The starting design is a helical minibinder of 81 residues that sits against a DUF5615 domain-containing protein from Cyanobacteriota.

Target sequence: MARLYSNENLAIDLVEALRNFNHDILSSNDAGQANQGIPDDEVLDYATLNDRSVITFNRDDFVALHRNGVNHVGIIICKDDRDYLGQAQALHDYLENQVDRLHNRLIRVQRQNQPKSSQKLFVIREYLR

Starting binder: SLAEELAEIIRRAARLAKSPENRERLREMERLVVEERDYDLIREVMRSKDFEDYALYADEEQDELLNNIYSYFEAIMAELQ

Backbone model:
């Protein structure tokens, strides 16, 4: 079970799929912060103060914060892929296998070609700071 | 083979790389696959800060190629175990 904070651009179907896996997701709508033009560093600070990992489609801005050494309790980068259940399943399986919390860790969930298979799968990669 | 496919993906990424530093890094990775089969050193290159920066900030076309490089490398490592 992970504690997550989604920004305003995350697809509601992905949020719902993750909630169905029993993850605790607070959305920017739930927090009353949607459509306020809040800078990404303040989004990350808010999530961190509430002990929540950020989950977002916004790669470049959150990668930059991570690389600049901003302290956080996890950043999860997804793409807006229509297979929200598949993406949620892959993320859920990854999170269940983590021994420790995601403090200061950045991961990406990406759909990838698989060698010797016509099937594309979601994979998770962690990137060093 | 997976190694031949990995080398071709690396060659394509190198042809499309916009910075000379990233292009040379990819050419060295290709050499390591084709000539040396030194997958430990390839892993070290791909885990380096400079390569991760390249992967994290790549445009859409390069991101797809780099993502495939990771996938084929991981498949090779799985076969070697």
């Amino acid at each position: 079970m992970a504690r997550l904070y989604s920004n305003e651009n995350l697809a509601i179907d992905l949020v719902e799929a993750l909630r169905n896996f029993n993850h605790d997701i607070l959305s920017s709508n739930d927090a009353g912060q949607a459509n306020q033009g809040i800078p990404d560093d303040e989004v990350l600070d808010y999530a961190t103060l509430n002990d929540r990992s950020v989950i977002t489609f916004n790669r470049d801005d959150f990668v930059a914060l991570h690389r600049n050494g901003v302290n956080h309790v996890g950043i999860i980068i997804c793409k807006d892929d229509r297979d929200y259940l598949g993406q949620a399943q892959a993320l859920h399986d990854y999170l269940e296998n983590q021994v420790d919390r995601l403090h200061n860790r950045l991961i990406r969930v990406q759909r990838q070609n698989q060698p010797k298979s016509s099937q594309k799968l979601f994979v998770i990669r962690e990137y060093l700071r | 083979s997976l190694a031949e496919e990995l080398a071709e993906i690396i060659r394509r990424a190198a042809r499309l790389a916009k910075s000379p530093e990233n292009r040379e890094r990819l050419r060295e990775m290709e050499r390591l696959v084709v000539e040396e089969r030194d997958y430990d050193l390839i892993r070290e290159v791909m885990r380096s800060k400079d390569f991760e920066d390249y992967a994290l900030y790549a445009d859409e076309e390069q991101d797809e190629l780099l993502n495939n490089i990771y996938s084929y490398f991981e498949a090779i490592m799985a076969e070697l175990q």

Binder helix 4 lies against the target's Arg59, Val63, Arg67, Tyr127 and Leu128. Helix 5 runs past the target's Arg108, Gln112 and Arg125 to the loop carrying Pro115 and Lys116, which helix 1 also touches. All structures and outcomes here are computed predictions, with no laboratory measurement behind them.

Each variant makes one edit to the binder and is compared with the parent sequence, meaning the best design up to that point.

## p.Asp63Gln

Binder Asp63, in helix 5, forms salt bridges with target Arg59, Lys79 and Arg108. Can glutamine take its place?

Predicted binding is reduced, so Asp63 stays. The variant cannot be placed reliably on the target, but a neutral amide probably suits this basic cluster less than a carboxylate does.

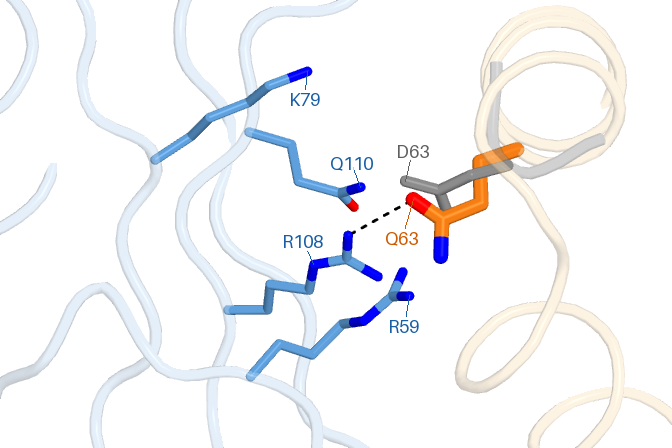
The p.Asp63Gln edit, with the old side chain gray, the new one orange, and target Arg59, Lys79, Arg108 and Gln110 blue. These views use one predicted model apiece and draw its polar contacts as dashes; the description keeps to bonds found in a majority of the models.

## p.Ser71Phe

Ser71, in binder helix 5, only grazes target Gln112, Asn113, Pro115 and Arg125. What does phenylalanine do here?

It is expected to hurt, and serine remains. No dependable binding geometry emerges; the ring may be too bulky so near the target's loop.

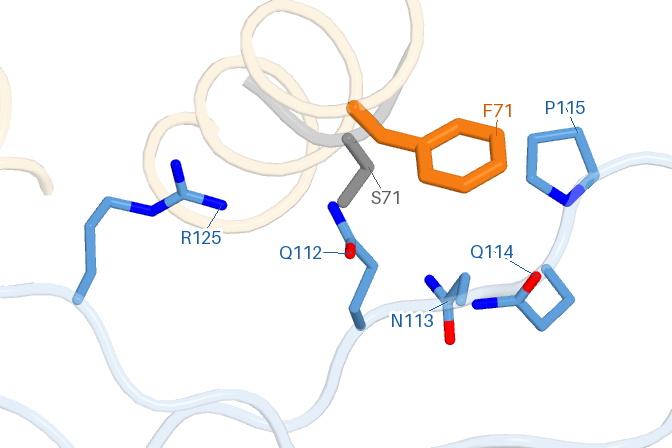
The p.Ser71Phe edit beside target Gln112, Asn113, Pro115 and Arg125.

## p.Asn68Asp

Binder Asn68, also in helix 5, brushes target Asn113. Does turning its amide into a carboxylate matter?

Predicted binding is greatly improved, and Asp68 enters the parent sequence. It hydrogen-bonds to Asn113 and rests against it, although the binder loses the Asp63 salt bridge to target Arg59 and the Asn67 hydrogen bond to target Arg125. The carboxylate is probably a better acceptor, and its charge suits this basic surface.

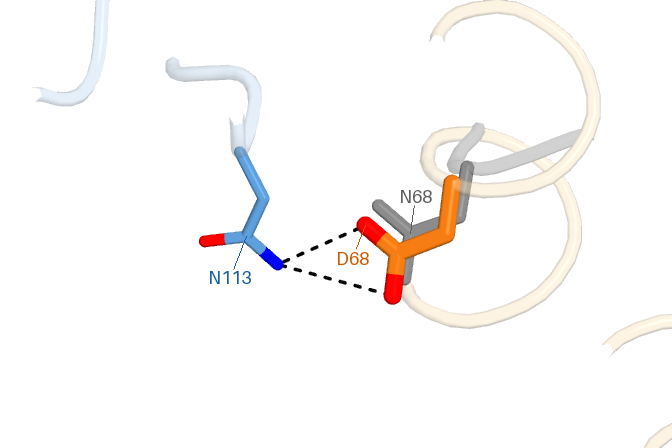
The p.Asn68Asp edit beside target Asn113.

## p.Asp68Arg

Binder Asp68 now hydrogen-bonds to target Asn113. How does arginine, another capable hydrogen-bonder, compare?

This variant is expected to be a much weaker binder, so Asp68 is kept. Arg68 finds no lasting partner, and among other shifts, binder Asp63 loses its salt bridge to target Lys79. A long, positive side chain likely fits neither the spacing nor the local charge.

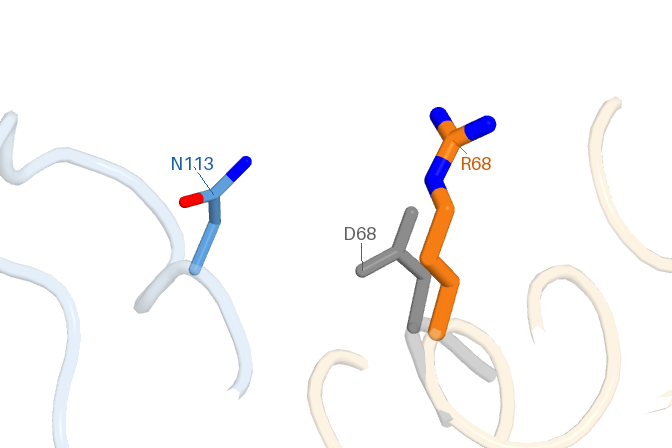
The p.Asp68Arg edit with target Asn113.

## p.Tyr70Lys

Tyr70, in binder helix 5, lies against target Arg125. What follows if it becomes lysine?

Predicted binding is far weaker, and tyrosine stays. The modelled complex is too uncertain to show new contacts. Plausibly, an aromatic face that suits arginine has given way to a charge that repels it.

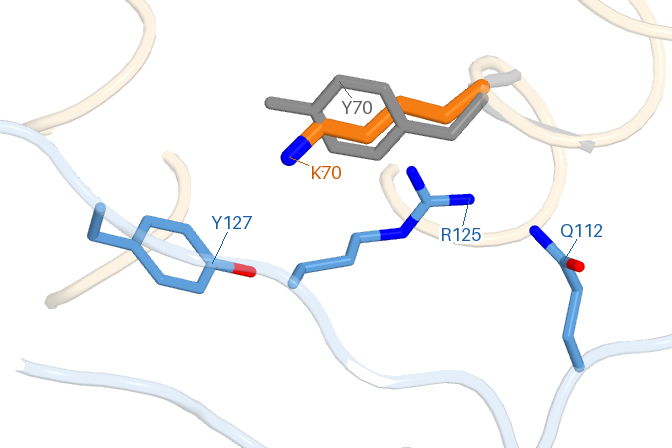
The p.Tyr70Lys edit near target Gln112, Arg125 and Tyr127.

## p.Glu52Val

In helix 4, binder Glu52 leans on target Tyr127 and Leu128 and hydrogen-bonds to the Leu128 backbone. Would valine suit these hydrophobic neighbors?

The edit is predicted to destabilize the complex and is dropped. Val52 only skims target Arg67 and Leu128, while nearby contacts rearrange. Its side chain cannot accept the backbone hydrogen bond, which is the likely cost.

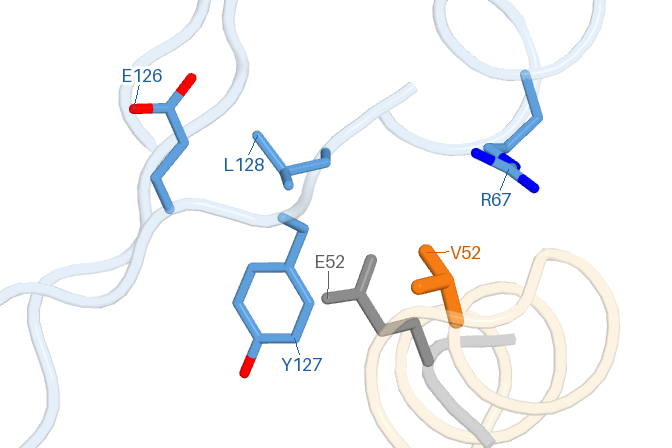
The p.Glu52Val edit among target Arg67, Tyr127 and Leu128.

## p.Arg15Glu

Binder Arg15, in helix 1, makes no sustained contact with the target. Does reversing its charge with glutamate have any effect?

Predicted binding is weaker, so Arg15 remains. Glu15 has no target partner either, yet binder Asp63 loses its salt bridge to target Lys79, and binder Asn67 its backbone hydrogen bond to target Gln112. Direct contacts do not explain this result.

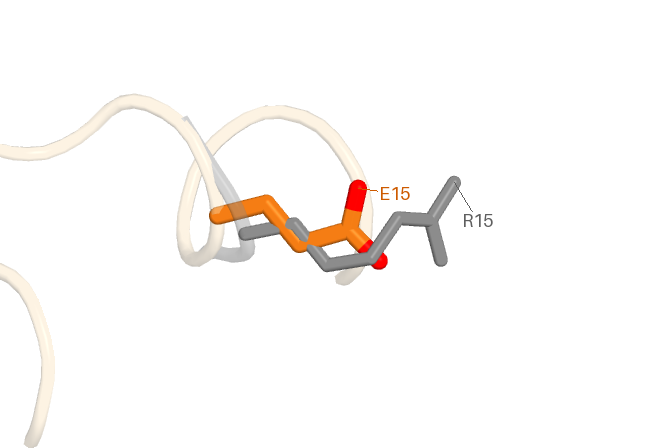
The p.Arg15Glu edit, with no target residue near enough to draw.

## p.Ala75Trp

Ala75, in binder helix 5, sits against target Pro115. How does a broad tryptophan ring fare there?

The edit is expected to hurt, and alanine is retained. Trp75 still meets Pro115, and binder Glu60 gains a salt bridge to target Lys79, so the contacts leave the loss unexplained. Crowding is one possibility.

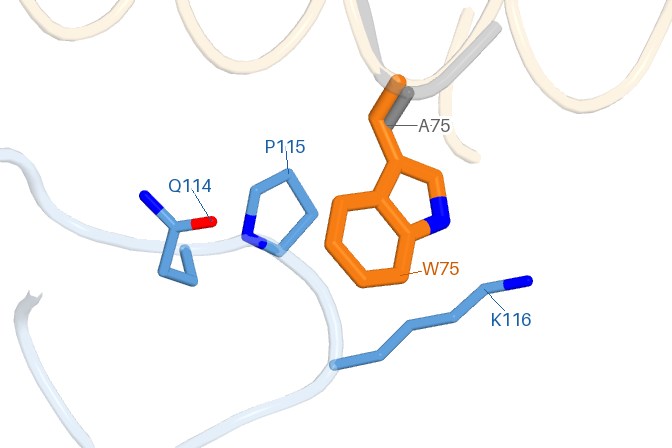
The p.Ala75Trp edit beside target Gln114, Pro115 and Lys116.

## p.Tyr57Gln

Binder Tyr57, in helix 4, rests on target Val63. What happens with the smaller, more polar glutamine?

Predicted binding is stronger, and Gln57 joins Asp68 in the parent sequence. It only brushes target Arg59 and Arg67, while binder Glu60 gains a salt bridge to target Lys79. That bridge also appears in losing variants, so it cannot be the whole explanation; removing the ring may let the helix settle better.

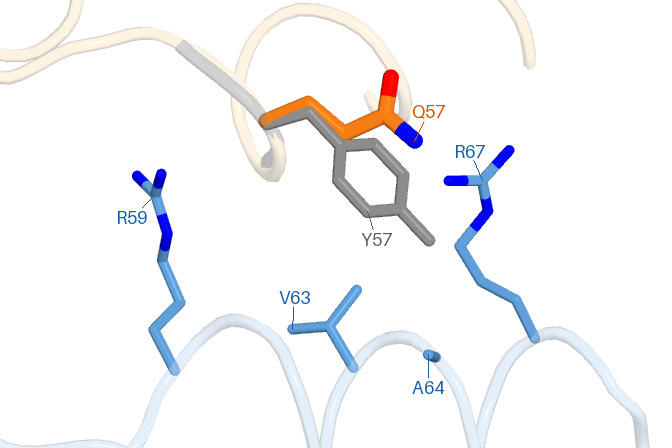
The p.Tyr57Gln edit near target Arg59, Val63 and Arg67.

## p.Asp63Ile

In the current parent sequence, Asp63 forms a salt bridge with target Arg108. Can branched, hydrophobic isoleucine serve instead?

Predicted binding is greatly reduced, and Asp63 stays. No trustworthy arrangement of the complex emerges. As with glutamine, the missing negative charge is the probable cause.

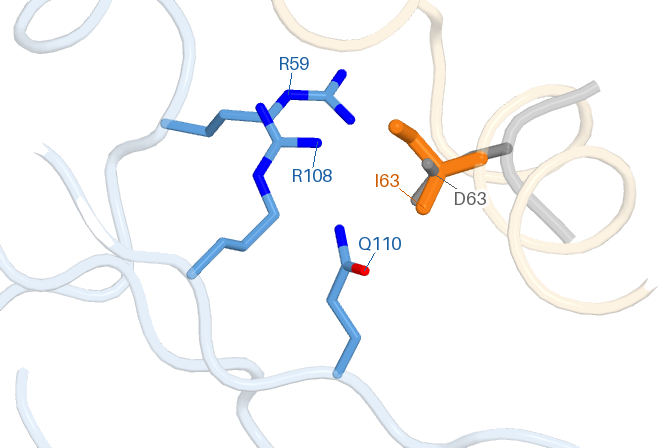
The p.Asp63Ile edit with target Arg59, Arg108 and Gln110.

## p.Glu74Ile

Glu74, in binder helix 5, makes a salt bridge with target Arg125. What does isoleucine do at this position?

It is predicted to destabilize the complex severely, so glutamate is kept. Ile74 has no persistent target contact, and binder Leu2 slips off target Pro115. Losing the charge pairing with Arg125 likely drives the decline.

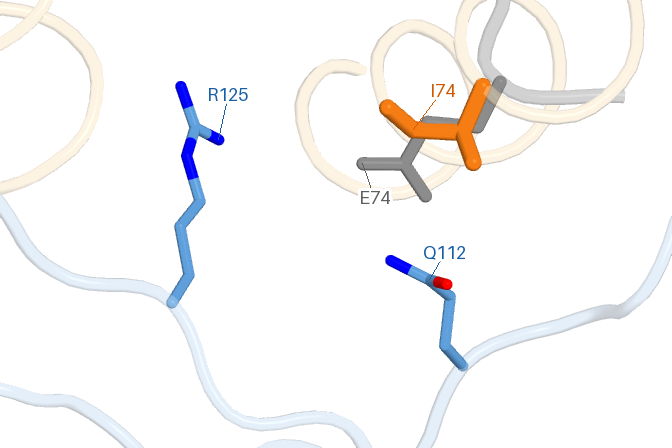
The p.Glu74Ile edit near target Gln112 and Arg125.

## p.Asn67Tyr

Binder Asn67, in helix 5, hydrogen-bonds to the backbone of target Arg111 and nestles against target Gln112, bonding to it through both side chain and backbone. How does tyrosine compare?

A far weaker binder is expected, and Asn67 remains. The variant's position on the target is unresolved, but a large ring probably cannot reproduce the small amide's close-range bonds.

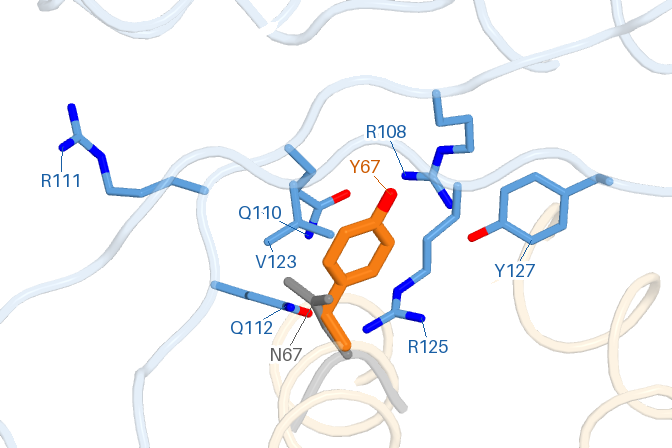
The p.Asn67Tyr edit among target residues including Gln110, Arg111, Gln112 and Arg125.

## p.Ala78Glu

Binder Ala78, late in helix 5, has no regular target partner. Does adding a negative charge with glutamate change anything?

Predicted binding is essentially unchanged, and the parent sequence keeps alanine. Glu78 also stays clear of the target, suggesting that extra negative charge does little without a partner in reach.

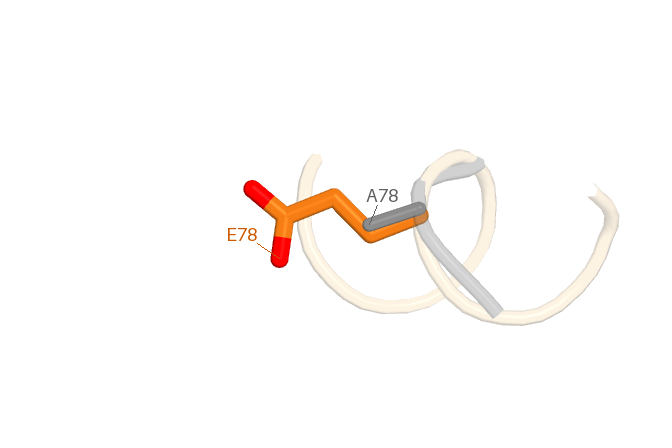
The p.Ala78Glu edit, with no target residue close enough to show.

## p.Asp63Leu

Binder Asp63 still pairs with target Arg108. What about leucine, which favors helices?

The edit is expected to hurt badly and is set aside. Leu63 touches Arg108 without a salt bridge, and binder Leu2, Glu52 and Leu56 lose contacts elsewhere. Glutamine, isoleucine and leucine all fall short, which points to a need for the charge.

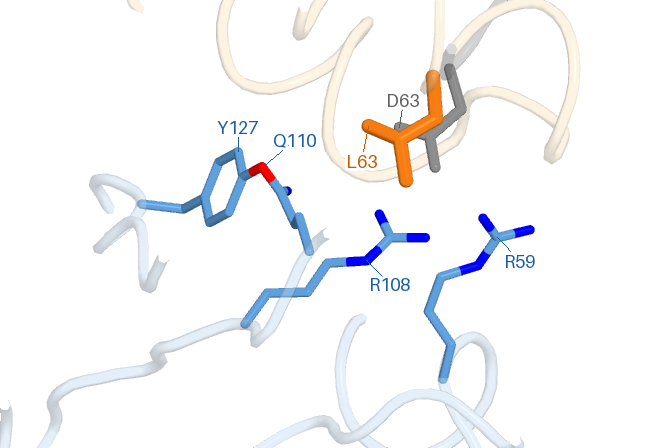
The p.Asp63Leu edit with target Arg59, Arg108, Gln110 and Tyr127.

## p.Lys49Arg

Binder Lys49, in helix 4, lies against target Arg129 and hydrogen-bonds to its backbone, close to the like charge of target Arg67. Does arginine behave differently?

Predicted binding is about the same, so lysine stays. Arg49 keeps the hydrogen bond and shifts its packing to Arg67. The like charges remain close, so the balance probably changes little.

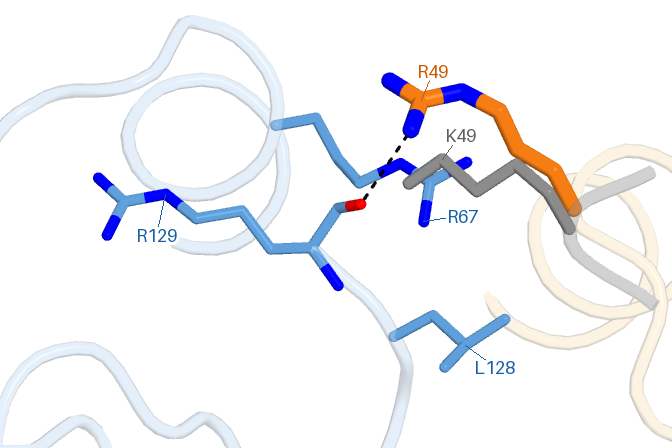
The p.Lys49Arg edit beside target Arg67, Leu128 and Arg129.

## p.Asp53Tyr

Asp53, in binder helix 4, presses against target Arg67 and forms a salt bridge with it. What if tyrosine replaces it?

The edit leaves predicted binding roughly level and is not carried forward. Tyr53 lies against Arg67, and binder Gln57 gains a backbone hydrogen bond to target Arg59. These contacts may offset the lost salt bridge.

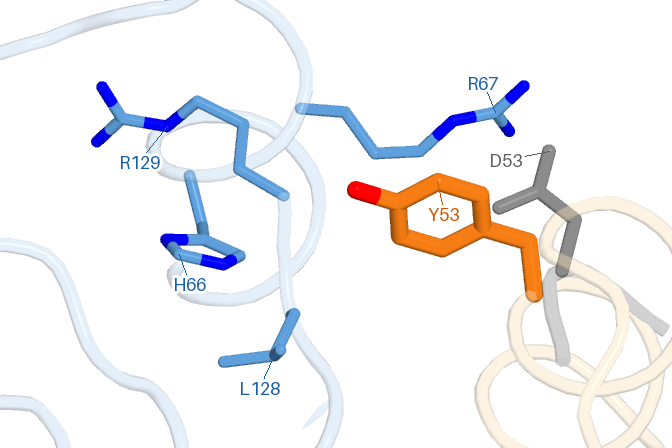
The p.Asp53Tyr edit near target His66, Arg67, Leu128 and Arg129.

## p.Leu2Tyr

Binder Leu2, in helix 1, tucks against target Pro115 and Lys116. How does tyrosine suit that loop?

Predicted binding is reduced, and leucine is retained. Tyr2 touches the same residues, so the contacts give no clear reason; the larger, more polar ring may fit less snugly.

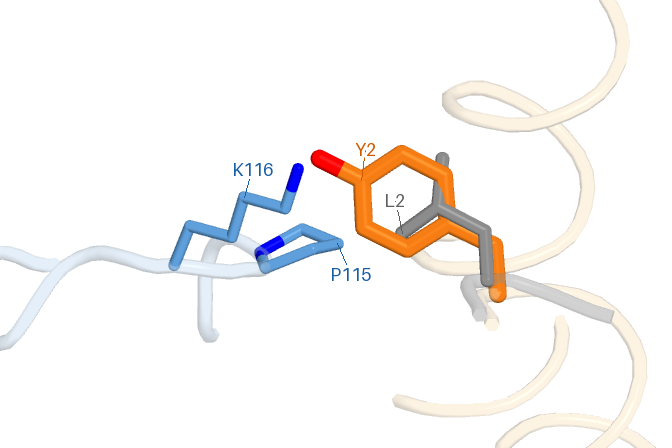
The p.Leu2Tyr edit beside target Pro115 and Lys116.

## p.Glu52Asp

Binder Glu52 contacts target Tyr127 and Leu128, with a hydrogen bond to the Leu128 backbone. What comes of shortening it to aspartate?

The edit is predicted to stabilize the complex, and Asp52 enters the parent sequence. It keeps the hydrogen bond and the Tyr127 contact but gives up packing against Leu128. Together with the valine result, this suggests that the carboxylate matters most, and a shorter side chain may hold it more steadily.

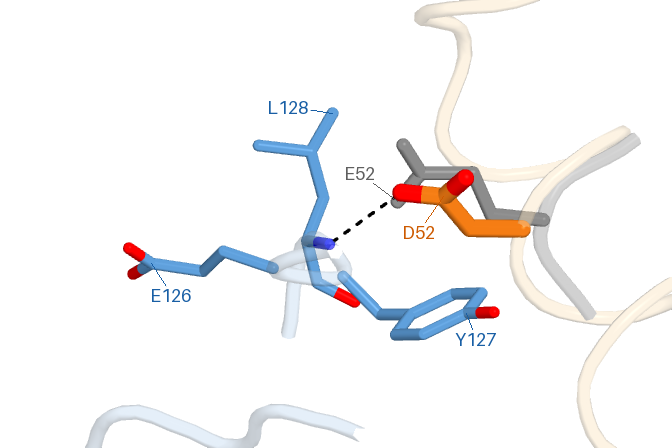
The p.Glu52Asp edit with target Glu126, Tyr127 and Leu128.

## p.Leu2Ile

Binder Leu2 still rests on target Pro115 and Lys116. Does its isomer, isoleucine, make a difference?

Predicted binding is practically unchanged, so Leu2 stays. Ile2 meets the same residues, although binder Glu79 loses its salt bridge to target Lys116. An aliphatic side chain of this size seems sufficient.

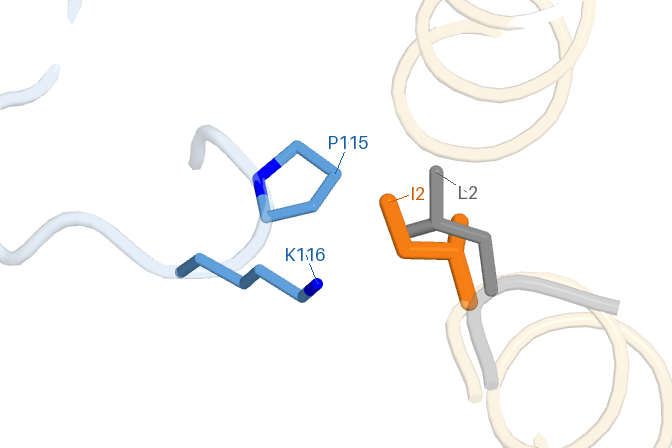
The p.Leu2Ile edit near target Pro115 and Lys116.

## What the predictions favor

The best design overall combines p.Glu52Asp, p.Tyr57Gln and p.Asn68Asp. Its interface is modelled with confidence, and it is expected to be a much stronger binder than the starting design.

Final binder: SLAEELAEIIRRAARLAKSPENRERLREMERLVVEERDYDLIREVMRSKDFDDYALQADEEQDELLNDIYSYFEAIMAELQ

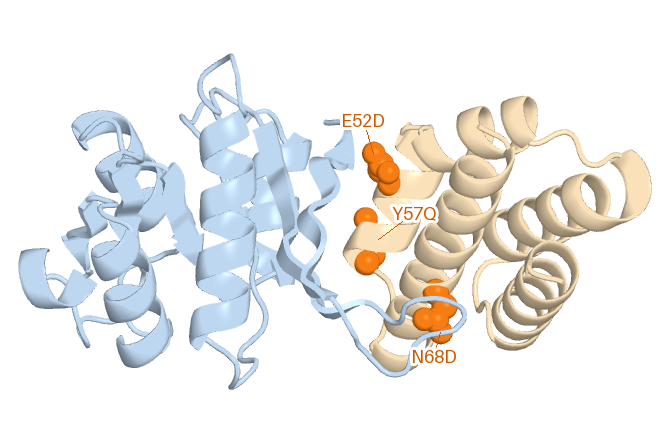
The whole final complex, with the target pale blue, the binder pale orange and side chains that differ from the start as orange spheres.

Against this basic surface, the predictions favor short, well-placed acids on the binder: Asp52 at the target's Leu128 backbone, Asp63 at its Arg108 and Gln110, and Asp68 at its Asn113. They also favor the small amide of Asn67 at target Arg111 and Gln112, and the ring of Tyr70 on target Arg125. Binder Glu74 is strongly preferred to isoleucine, although its salt bridge is not evident in the final model.

Near the target's Pro115 loop, modest side chains do best: leucine or isoleucine at binder position 2, serine at 71 and alanine at 75. Glutamine is preferred to tyrosine at 57, while positions 49, 53 and 78 tolerate the alternatives tried. The predictions argue against aromatic bulk at 2, 67, 71 and 75, positive charge at 68 and 70, and hydrophobic replacements at 52, 63 and 74. Acids added away from the interface bring no predicted gain, so each negative charge is best placed within reach of a specific target partner.